# Editing a nanobody against a Bacteroidota thioesterase

The target is a thioesterase from an unclassified Bacteroidota bacterium, possibly one domain of it: MFNPSSLVRRAARGDDRGDNDDASLNDDASLTKVCAESTPWPENASWYEDSWCELSRLKQVILDNMPITEHLQFSLFRDAAERLVATAPLEPNANHRQTAFGGSLSMLATIAGWAMTRLVLRERDYADASVVIQKSSIDYCGPVCGDLVMQCAWPSEEKRASFFDTLDRWGKARLPLRCTTAVADGQETVVFDGSYVALLR

The starting nanobody, numbered sequentially along its chain, is: QVQLVESGGGLVQAGGSLRLSCAASGSTFSKYYMGWYRQAPGKQRDFLAVIFTDGIKIYADSVKGRFTISRDNAKNTAYLQMNSLKVEDTAVYYCAAQRDLSNRPDYWGQGTQVTVSS

Computed backbone of the complex, before any changes:
Amino acid sequence: MFNPSSLVRRAARGDDRGDNDDASLNDDASLTKVCAESTPWPENASWYEDSWCELSRLKQVILDNMPITEHLQFSLFRDAAERLVATAPLEPNANHRQTAFGGSLSMLATIAGWAMTRLVLRERDYADASVVIQKSSIDYCGPVCGDLVMQCAWPSEEKRASFFDTLDRWGKARLPLRCTTAVADGQETVVFDGSYVALLR
Amino acid sequence: QVQLVESGGGLVQAGGSLRLSCAASGSTFSKYYMGWYRQAPGKQRDFLAVIFTDGIKIYADSVKGRFTISRDNAKNTAYLQMNSLKVEDTAVYYCAAQRDLSNRPDYWGQGTQVTVSS
Repeated sequence: MFNPSSLVRRAARGDDRGDNDDASLNDDASLTKVCAESTPWPENASWYEDSWCELSRLKQVILDNMPITEHLQFSLFRDAAERLVATAPLEPNANHRQTAFGGSLSMLATIAGWAMTRLVLRERDYADASVVIQKSSIDYCGPVCGDLVMQCAWPSEEKRASFFDTLDRWGKARLPLRCTTAVADGQETVVFDGSYVALLR
Repeated sequence: QVQLVESGGGLVQAGGSLRLSCAASGSTFSKYYMGWYRQAPGKQRDFLAVIFTDGIKIYADSVKGRFTISRDNAKNTAYLQMNSLKVEDTAVYYCAAQRDLSNRPDYWGQGTQVTVSS
């Protein structure tokens, strides 16, 4: 089991100065601002144009902090306010039976939940919070025979309110998220549950 | 390089149907996600549907159940079947192609007008 954020901290953890001076690793608000300032926005830009800028920068943060994720060749997509979708092609993620490798499915789901947590944090301008996964489980209920598509629904207002109340009060909060495979016939072949922790520091 | 040309728009009565086509030329069509968007006068461009290279489909909630996206890789063509059309579906409809769903579409068509009359 791996934690993408721990890989970055391991590179810096050799001493007790453990402070993260690398603003690029923790600067989600800067990512959004840079994209808006550097990208010309036509007067009638759609919500999806803002979303692409946001997700493109978030993808780059993932790649920069967790370089192994480059091998997934993943993409992030946001279906309006309903869900986040993480995708990856089958070919680099195939196992010996030419179905999706379980490790790739787990990593993609982990990324989807991590990205969702970052998007939720932006509702309250907590872009500087660090996010790690504390616990996860994944059920492989059937093979994935095509591209990997992992969906994470936007958390309910109640779940977000509870999350932010705890974060405001204690500087640390958990957000439980579920990611599932998207299949045309409605059958879920993979179910992932992850508990993501946001830390203000 | 890919060029996209939409067709099949026009005037239709509410409750009616239209099928839009998006013919692609140039580079390898089969490697692209194909999407449909629309823009009504004075409004922002809205996502409608995307079809993956392997046939997986995602729809915006506003059109789920009424619209169907499909593709024919042999003909380098994507389609949008629109049923149960409403006056609020009146817009210019755009086809888009992209290699990476995280990025803006790499190519846009010029658009085709759909007008739904009551």

All structures and binding outcomes here are computed, and none is measured.

1. What happens with valine in place of Ile56 and arginine in place of Asn103? In the starting nanobody, our first reference, Ile56 in CDR2 rests on the target's Val149, while Asn103 in CDR3 grazes its Trp52 and Ser56. The pair is predicted to improve binding and becomes the reference. Val56 only brushes the target's Asp147 and Val149, and Arg103 is as peripheral as the asparagine. The contacts do not explain the gain, and neither edit can be credited alone.

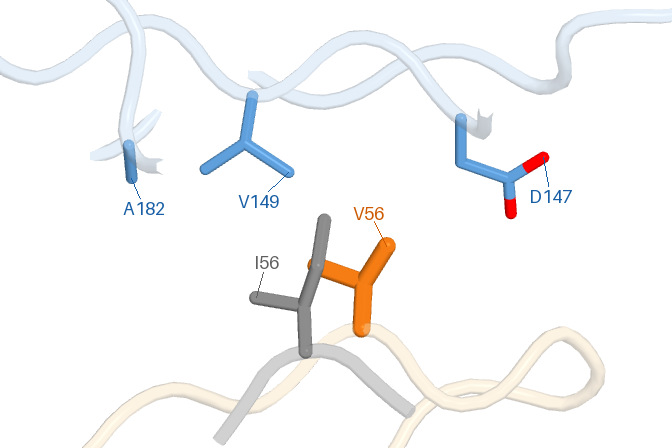
Valine in place of Ile56 near the target's Asp147, Val149 and Ala182, with the old side chain gray, the new one orange and target residues blue. Dashes in these pictures mark polar contacts in a single prediction; some don't hold up in repeat predictions, and the text doesn't count them.

2. How does lysine fare in place of Ser102? This CDR3 serine sits against the target's strand residue Leu76 and hydrogen-bonds to its backbone, partly through its own main chain. The calculation strongly disfavors the variant, which has no reliable pose. A long, charged side chain probably cannot fit where the small serine holds the two backbones close.

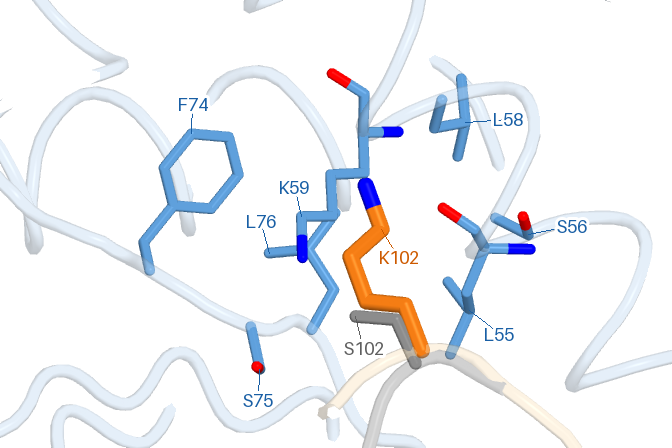
Lysine in place of Ser102, overlaid on the reference pose near the target's Leu55, Lys59 and Leu76.

3. What about isoleucine in place of Phe52, with arginine in place of Asp100? Phe52 in CDR2 covers the target's Thr87, Asp147 and Val149. Asp100 in CDR3 forms a salt bridge with the target's Lys59 and a hydrogen bond with its Ser75. Together the edits are expected to reduce affinity sharply, and no convincing complex emerges. Arginine would face a like charge and isoleucine would cover less surface, so either could be responsible.

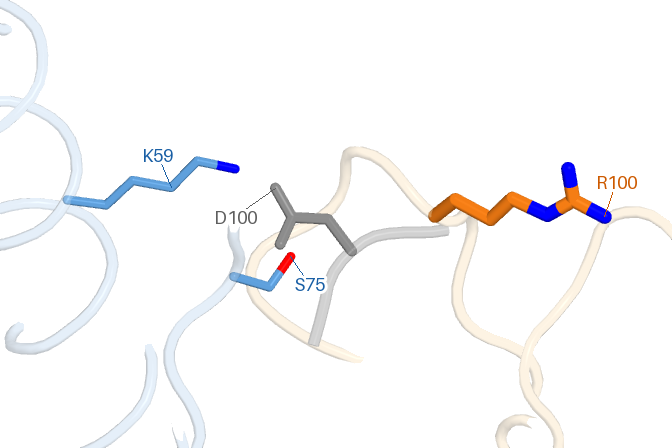
Arginine in place of Asp100, overlaid on the reference pose beside the target's Lys59 and Ser75.

4. Does it matter if isoleucine stands in place of Leu101? This CDR3 leucine lies against Phe77 on a target strand. The edit is predicted to impair binding severely, leaving the pose uncertain. The two residues are equally large and similarly hydrophobic, which points to shape: isoleucine branches nearer the backbone and may crowd this stretch of the loop.

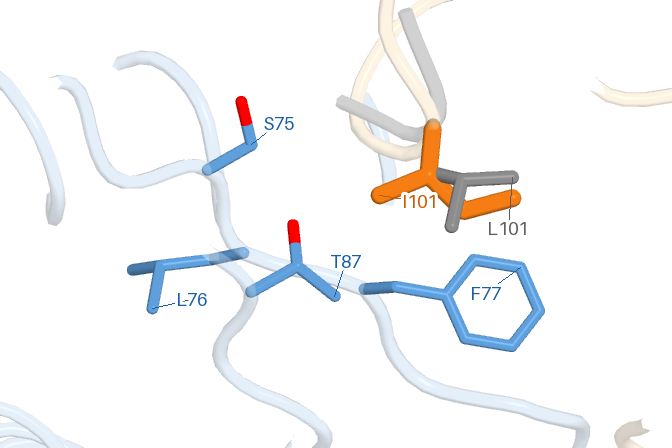
Isoleucine in place of Leu101, with the target's Ser75, Leu76, Phe77 and Thr87.

5. What does tyrosine do in place of Arg104? The CDR3 arginine lies along Glu49 and Trp52 of a target helix, forming a salt bridge with the glutamate and a hydrogen bond to the backbone of the target's Cys35. The calculation disfavors the edit, so arginine stays. Tyrosine contacts the target's Ser38, Trp41, Glu49 and Trp52, and the binder's Leu101 gains a hydrogen bond while its Tyr59 loses one. The extra packing apparently cannot repay the lost charge pair.

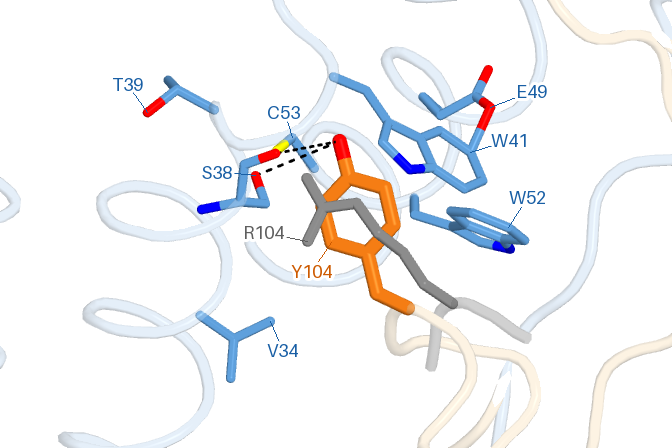
Tyrosine in place of Arg104, near the target's Ser38, Trp41, Glu49 and Trp52.

6. What follows from asparagine in place of Asp100? The aspartate is the binder's link to the target's Lys59 and Ser75. This variant is expected to reduce affinity greatly and yields no trustworthy pose. Asparagine keeps nearly the same shape and can still hydrogen-bond, so the negative charge opposite the lysine is probably what counts. That also fits the variant carrying arginine here.

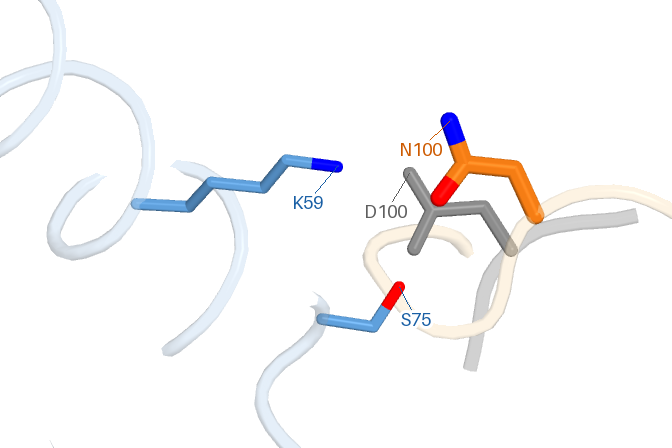
Asparagine in place of Asp100, overlaid on the reference pose with the target's Lys59 and Ser75.

7. How does the design respond to glycine in place of Leu101? The edit removes the side chain that meets the target's Phe77. It is heavily disfavored by the calculation, which cannot place the nanobody with confidence. Glycine would give up the hydrophobic contact and loosen CDR3. Taken with the isoleucine result, this suggests that the site needs both bulk and a particular shape.

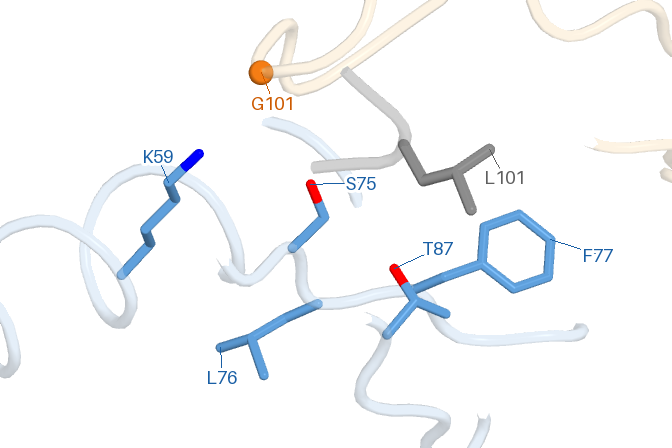
Glycine in place of Leu101, overlaid on the reference pose near the target's Ser75, Leu76 and Phe77.

8. What comes of arginine in place of Tyr59 and phenylalanine in place of Leu101? Tyr59 in CDR2 makes a backbone hydrogen bond to the target's Arg83, and Leu101 leans on the target's Phe77. The combination is predicted to impair binding badly, with no dependable pose. The ring may be too large for leucine's space, or the new arginine may be repelled by Arg83. This variant cannot separate the two.

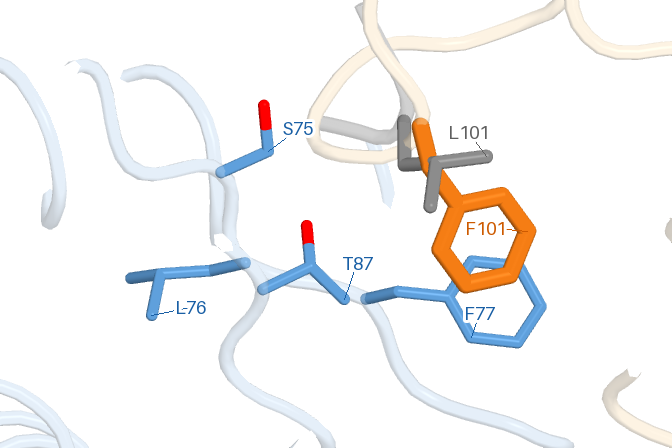
Phenylalanine in place of Leu101, overlaid on the reference pose near the target's Leu76, Phe77 and Thr87.

9. And asparagine in place of both Phe52 and Leu101? These binder residues cover neighboring patches of the target, one around Thr87 and Val149, the other at Phe77. The edits are expected to reduce affinity steeply, and the binding mode is unresolved. Polar amides are probably poor substitutes for hydrophobic packing. Since the lone edits at Leu101 are already so costly in the model, this says little about Phe52 itself.

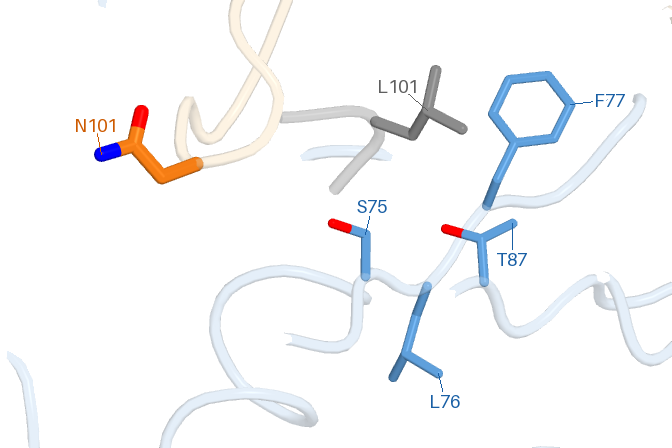
Asparagine in place of Leu101, overlaid on the reference pose beside the target's Ser75, Phe77 and Thr87.

10. What is the effect of serine in place of Arg104? The arginine pairs with the target's Glu49, lies on its Trp52 and reaches the backbone of its Cys35. Serine is predicted to impair binding and is dropped. It keeps only the Trp52 contact, and the nanobody shifts on the target. As with tyrosine, the missing salt bridge is a likely cause.

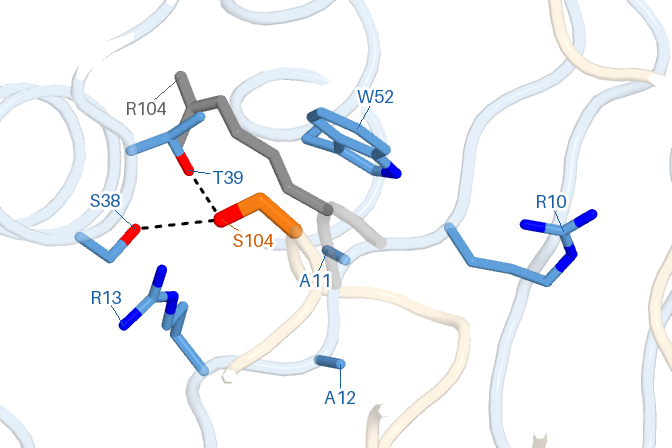
Serine in place of Arg104, with the target's Arg13, Ser38, Thr39 and Trp52.

11. How does tyrosine do in place of Ile58? This CDR2 isoleucine makes only glancing contact with Phe77, Arg83, Val85 and Val149 on the target's strands. The calculation strongly favors the variant, which becomes the reference. Tyrosine packs against the target's Phe77, Asp79 and Val85 and hydrogen-bonds to its Gln151. Nearby, the binder's Val50 reaches Phe77, Phe52 moves from Asp147 toward Val85, and Thr53 replaces Asp54 in hydrogen-bonding to Asp147. The ring seems to fill underused space while its hydroxyl finds a polar partner.

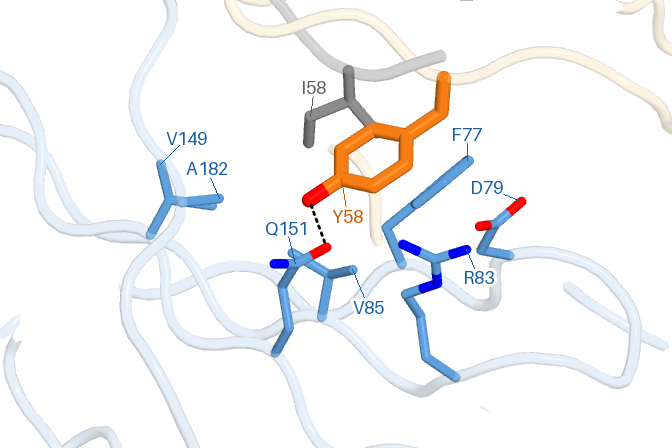
Tyrosine in place of Ile58, among the target's Phe77, Asp79, Val85 and Gln151.

12. What changes with methionine in place of Tyr58? The tyrosine spans the target's Phe77, Asp79 and Val85 and bonds to its Gln151. Methionine is expected to reduce affinity by a wide margin, so tyrosine remains. It still touches Phe77 and Val85, but the Gln151 bond disappears, as do the recently gained contacts of the binder's Val50, Phe52 and Thr53. Hydrophobicity alone appears insufficient, though the roles of ring and hydroxyl are not separated.

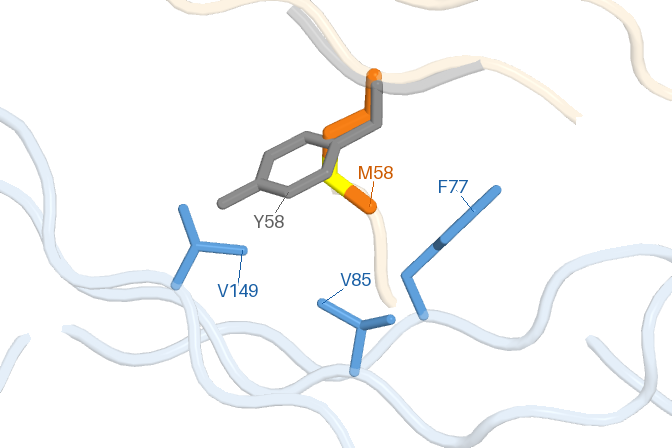
Methionine in place of Tyr58, with the reference binder overlaid on the new pose near the target's Phe77, Val85 and Val149.

13. What about isoleucine in place of Arg104? In the current reference, the arginine hydrogen-bonds to the target's Ser38 and keeps its Glu49 salt bridge and Trp52 contact. The variant is disfavored by the calculation and set aside. Isoleucine settles against the target's Thr39, Trp41 and Trp52, while the binder's Phe47 and Val50 lose touch with Phe77. Aromatic, small polar and aliphatic replacements all keep Trp52 yet fall short, which points to the positive charge.

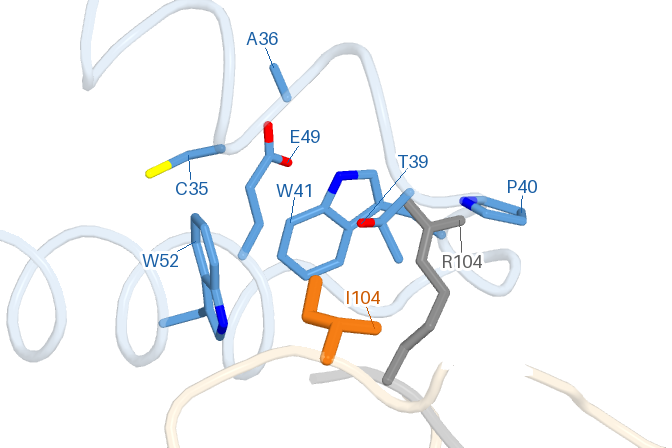
Isoleucine in place of Arg104, near the target's Thr39, Trp41, Glu49 and Trp52.

14. How does tyrosine compare in place of Arg103? This CDR3 arginine just skims the target's Trp52 and Ser56. Predicted binding is essentially unchanged, and the reference keeps arginine. Tyrosine packs against the target's Leu31 and Ser56, but the pose shifts: CDR2 regains contacts with Asp147, while the binder's Phe47 and Val50 leave Phe77. Gains and losses may cancel, and the position does not seem to require a charge.

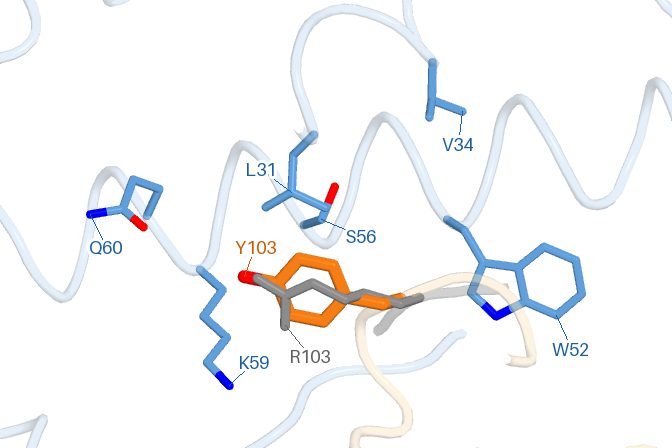
Tyrosine in place of Arg103, with the target's Leu31, Trp52 and Ser56.

15. What results from isoleucine in place of Gln98? This CDR3 glutamine has only slight contact with the target's Trp52. The edit is predicted to impair binding and is not kept. Isoleucine makes no consistent target contact, and the binder loses both the salt bridge from Arg104 to Glu49 and the packing of Trp108 on Trp41. The glutamine may work indirectly, by holding its neighbors in position.

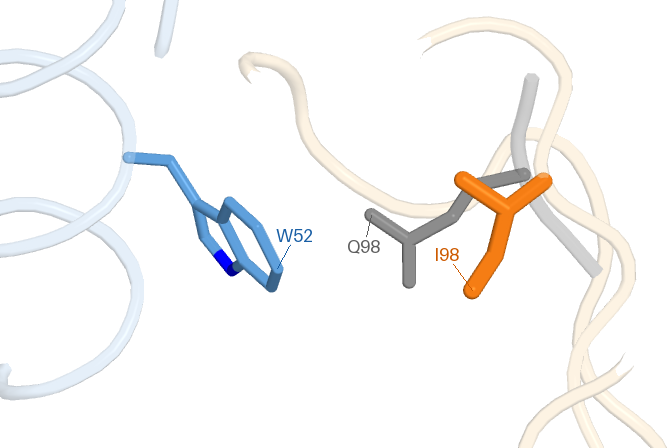
Isoleucine in place of Gln98, beside the target's Trp52.

16. What does asparagine do in place of Asp54? This CDR2 aspartate lies at the fringe of the interface, brushing the target's Asp147, Val149 and Ala184. The edit is expected to enhance affinity and is carried forward. Asparagine hydrogen-bonds to the backbone of the target's Ala182, and the binder's Phe52 gains contact with Phe77. The amide can donate a hydrogen bond where a carboxylate cannot, and it probably also eases repulsion from Asp147.

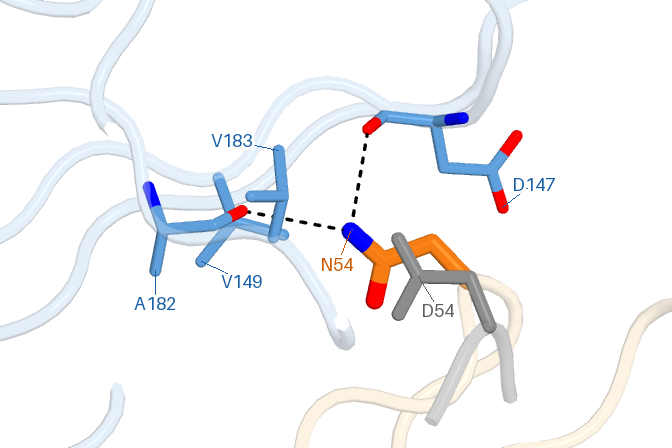
Asparagine in place of Asp54, near the target's Asp147, Val149, Ala182 and Val183.

The best design carries Asn54, Val56, Tyr58 and Arg103. The calculation favors it far above the starting nanobody and models its interface with confidence. Its sequence is: QVQLVESGGGLVQAGGSLRLSCAASGSTFSKYYMGWYRQAPGKQRDFLAVIFTNGVKYYADSVKGRFTISRDNAKNTAYLQMNSLKVEDTAVYYCAAQRDLSRRPDYWGQGTQVTVSS

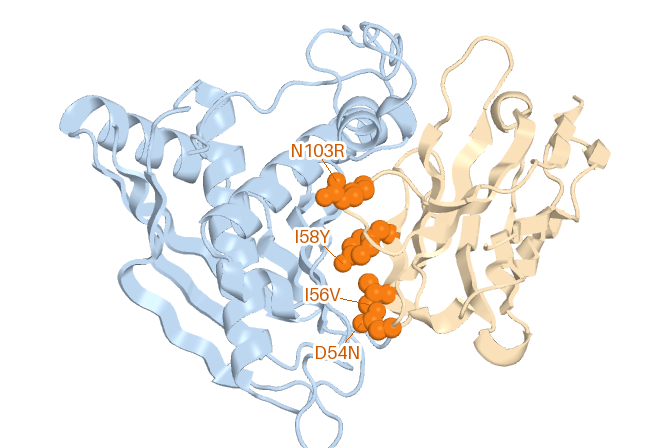
The final complex, with the target pale blue, the binder pale orange and the side chains that differ from the start as orange spheres.

The predictions favor a binder that covers the target's strands around Phe77 and Val85 while holding the helix that bears Glu49, Trp52 and Lys59. In CDR3, they favor a negative Asp100 opposite Lys59, the particular shape of Leu101 against Phe77, a small Ser102 at the backbone of Leu76 and a positive Arg104 beside Glu49. Gln98 appears to support this arrangement, while position 103 accepts either arginine or tyrosine.

In CDR2, the model prefers tyrosine at 58, for broad packing and a hydrogen bond to the target's Gln151, and a neutral hydrogen-bond donor at 54, near its Asp147 and Ala182. The binder's Phe52 packs widely across the strands, although no variant tests it alone. The changes to avoid, by these predictions, are neutralizing either CDR3 salt bridge, reshaping Leu101, putting a long, charged residue at 102 and trading Tyr58 for a flexible hydrophobic chain.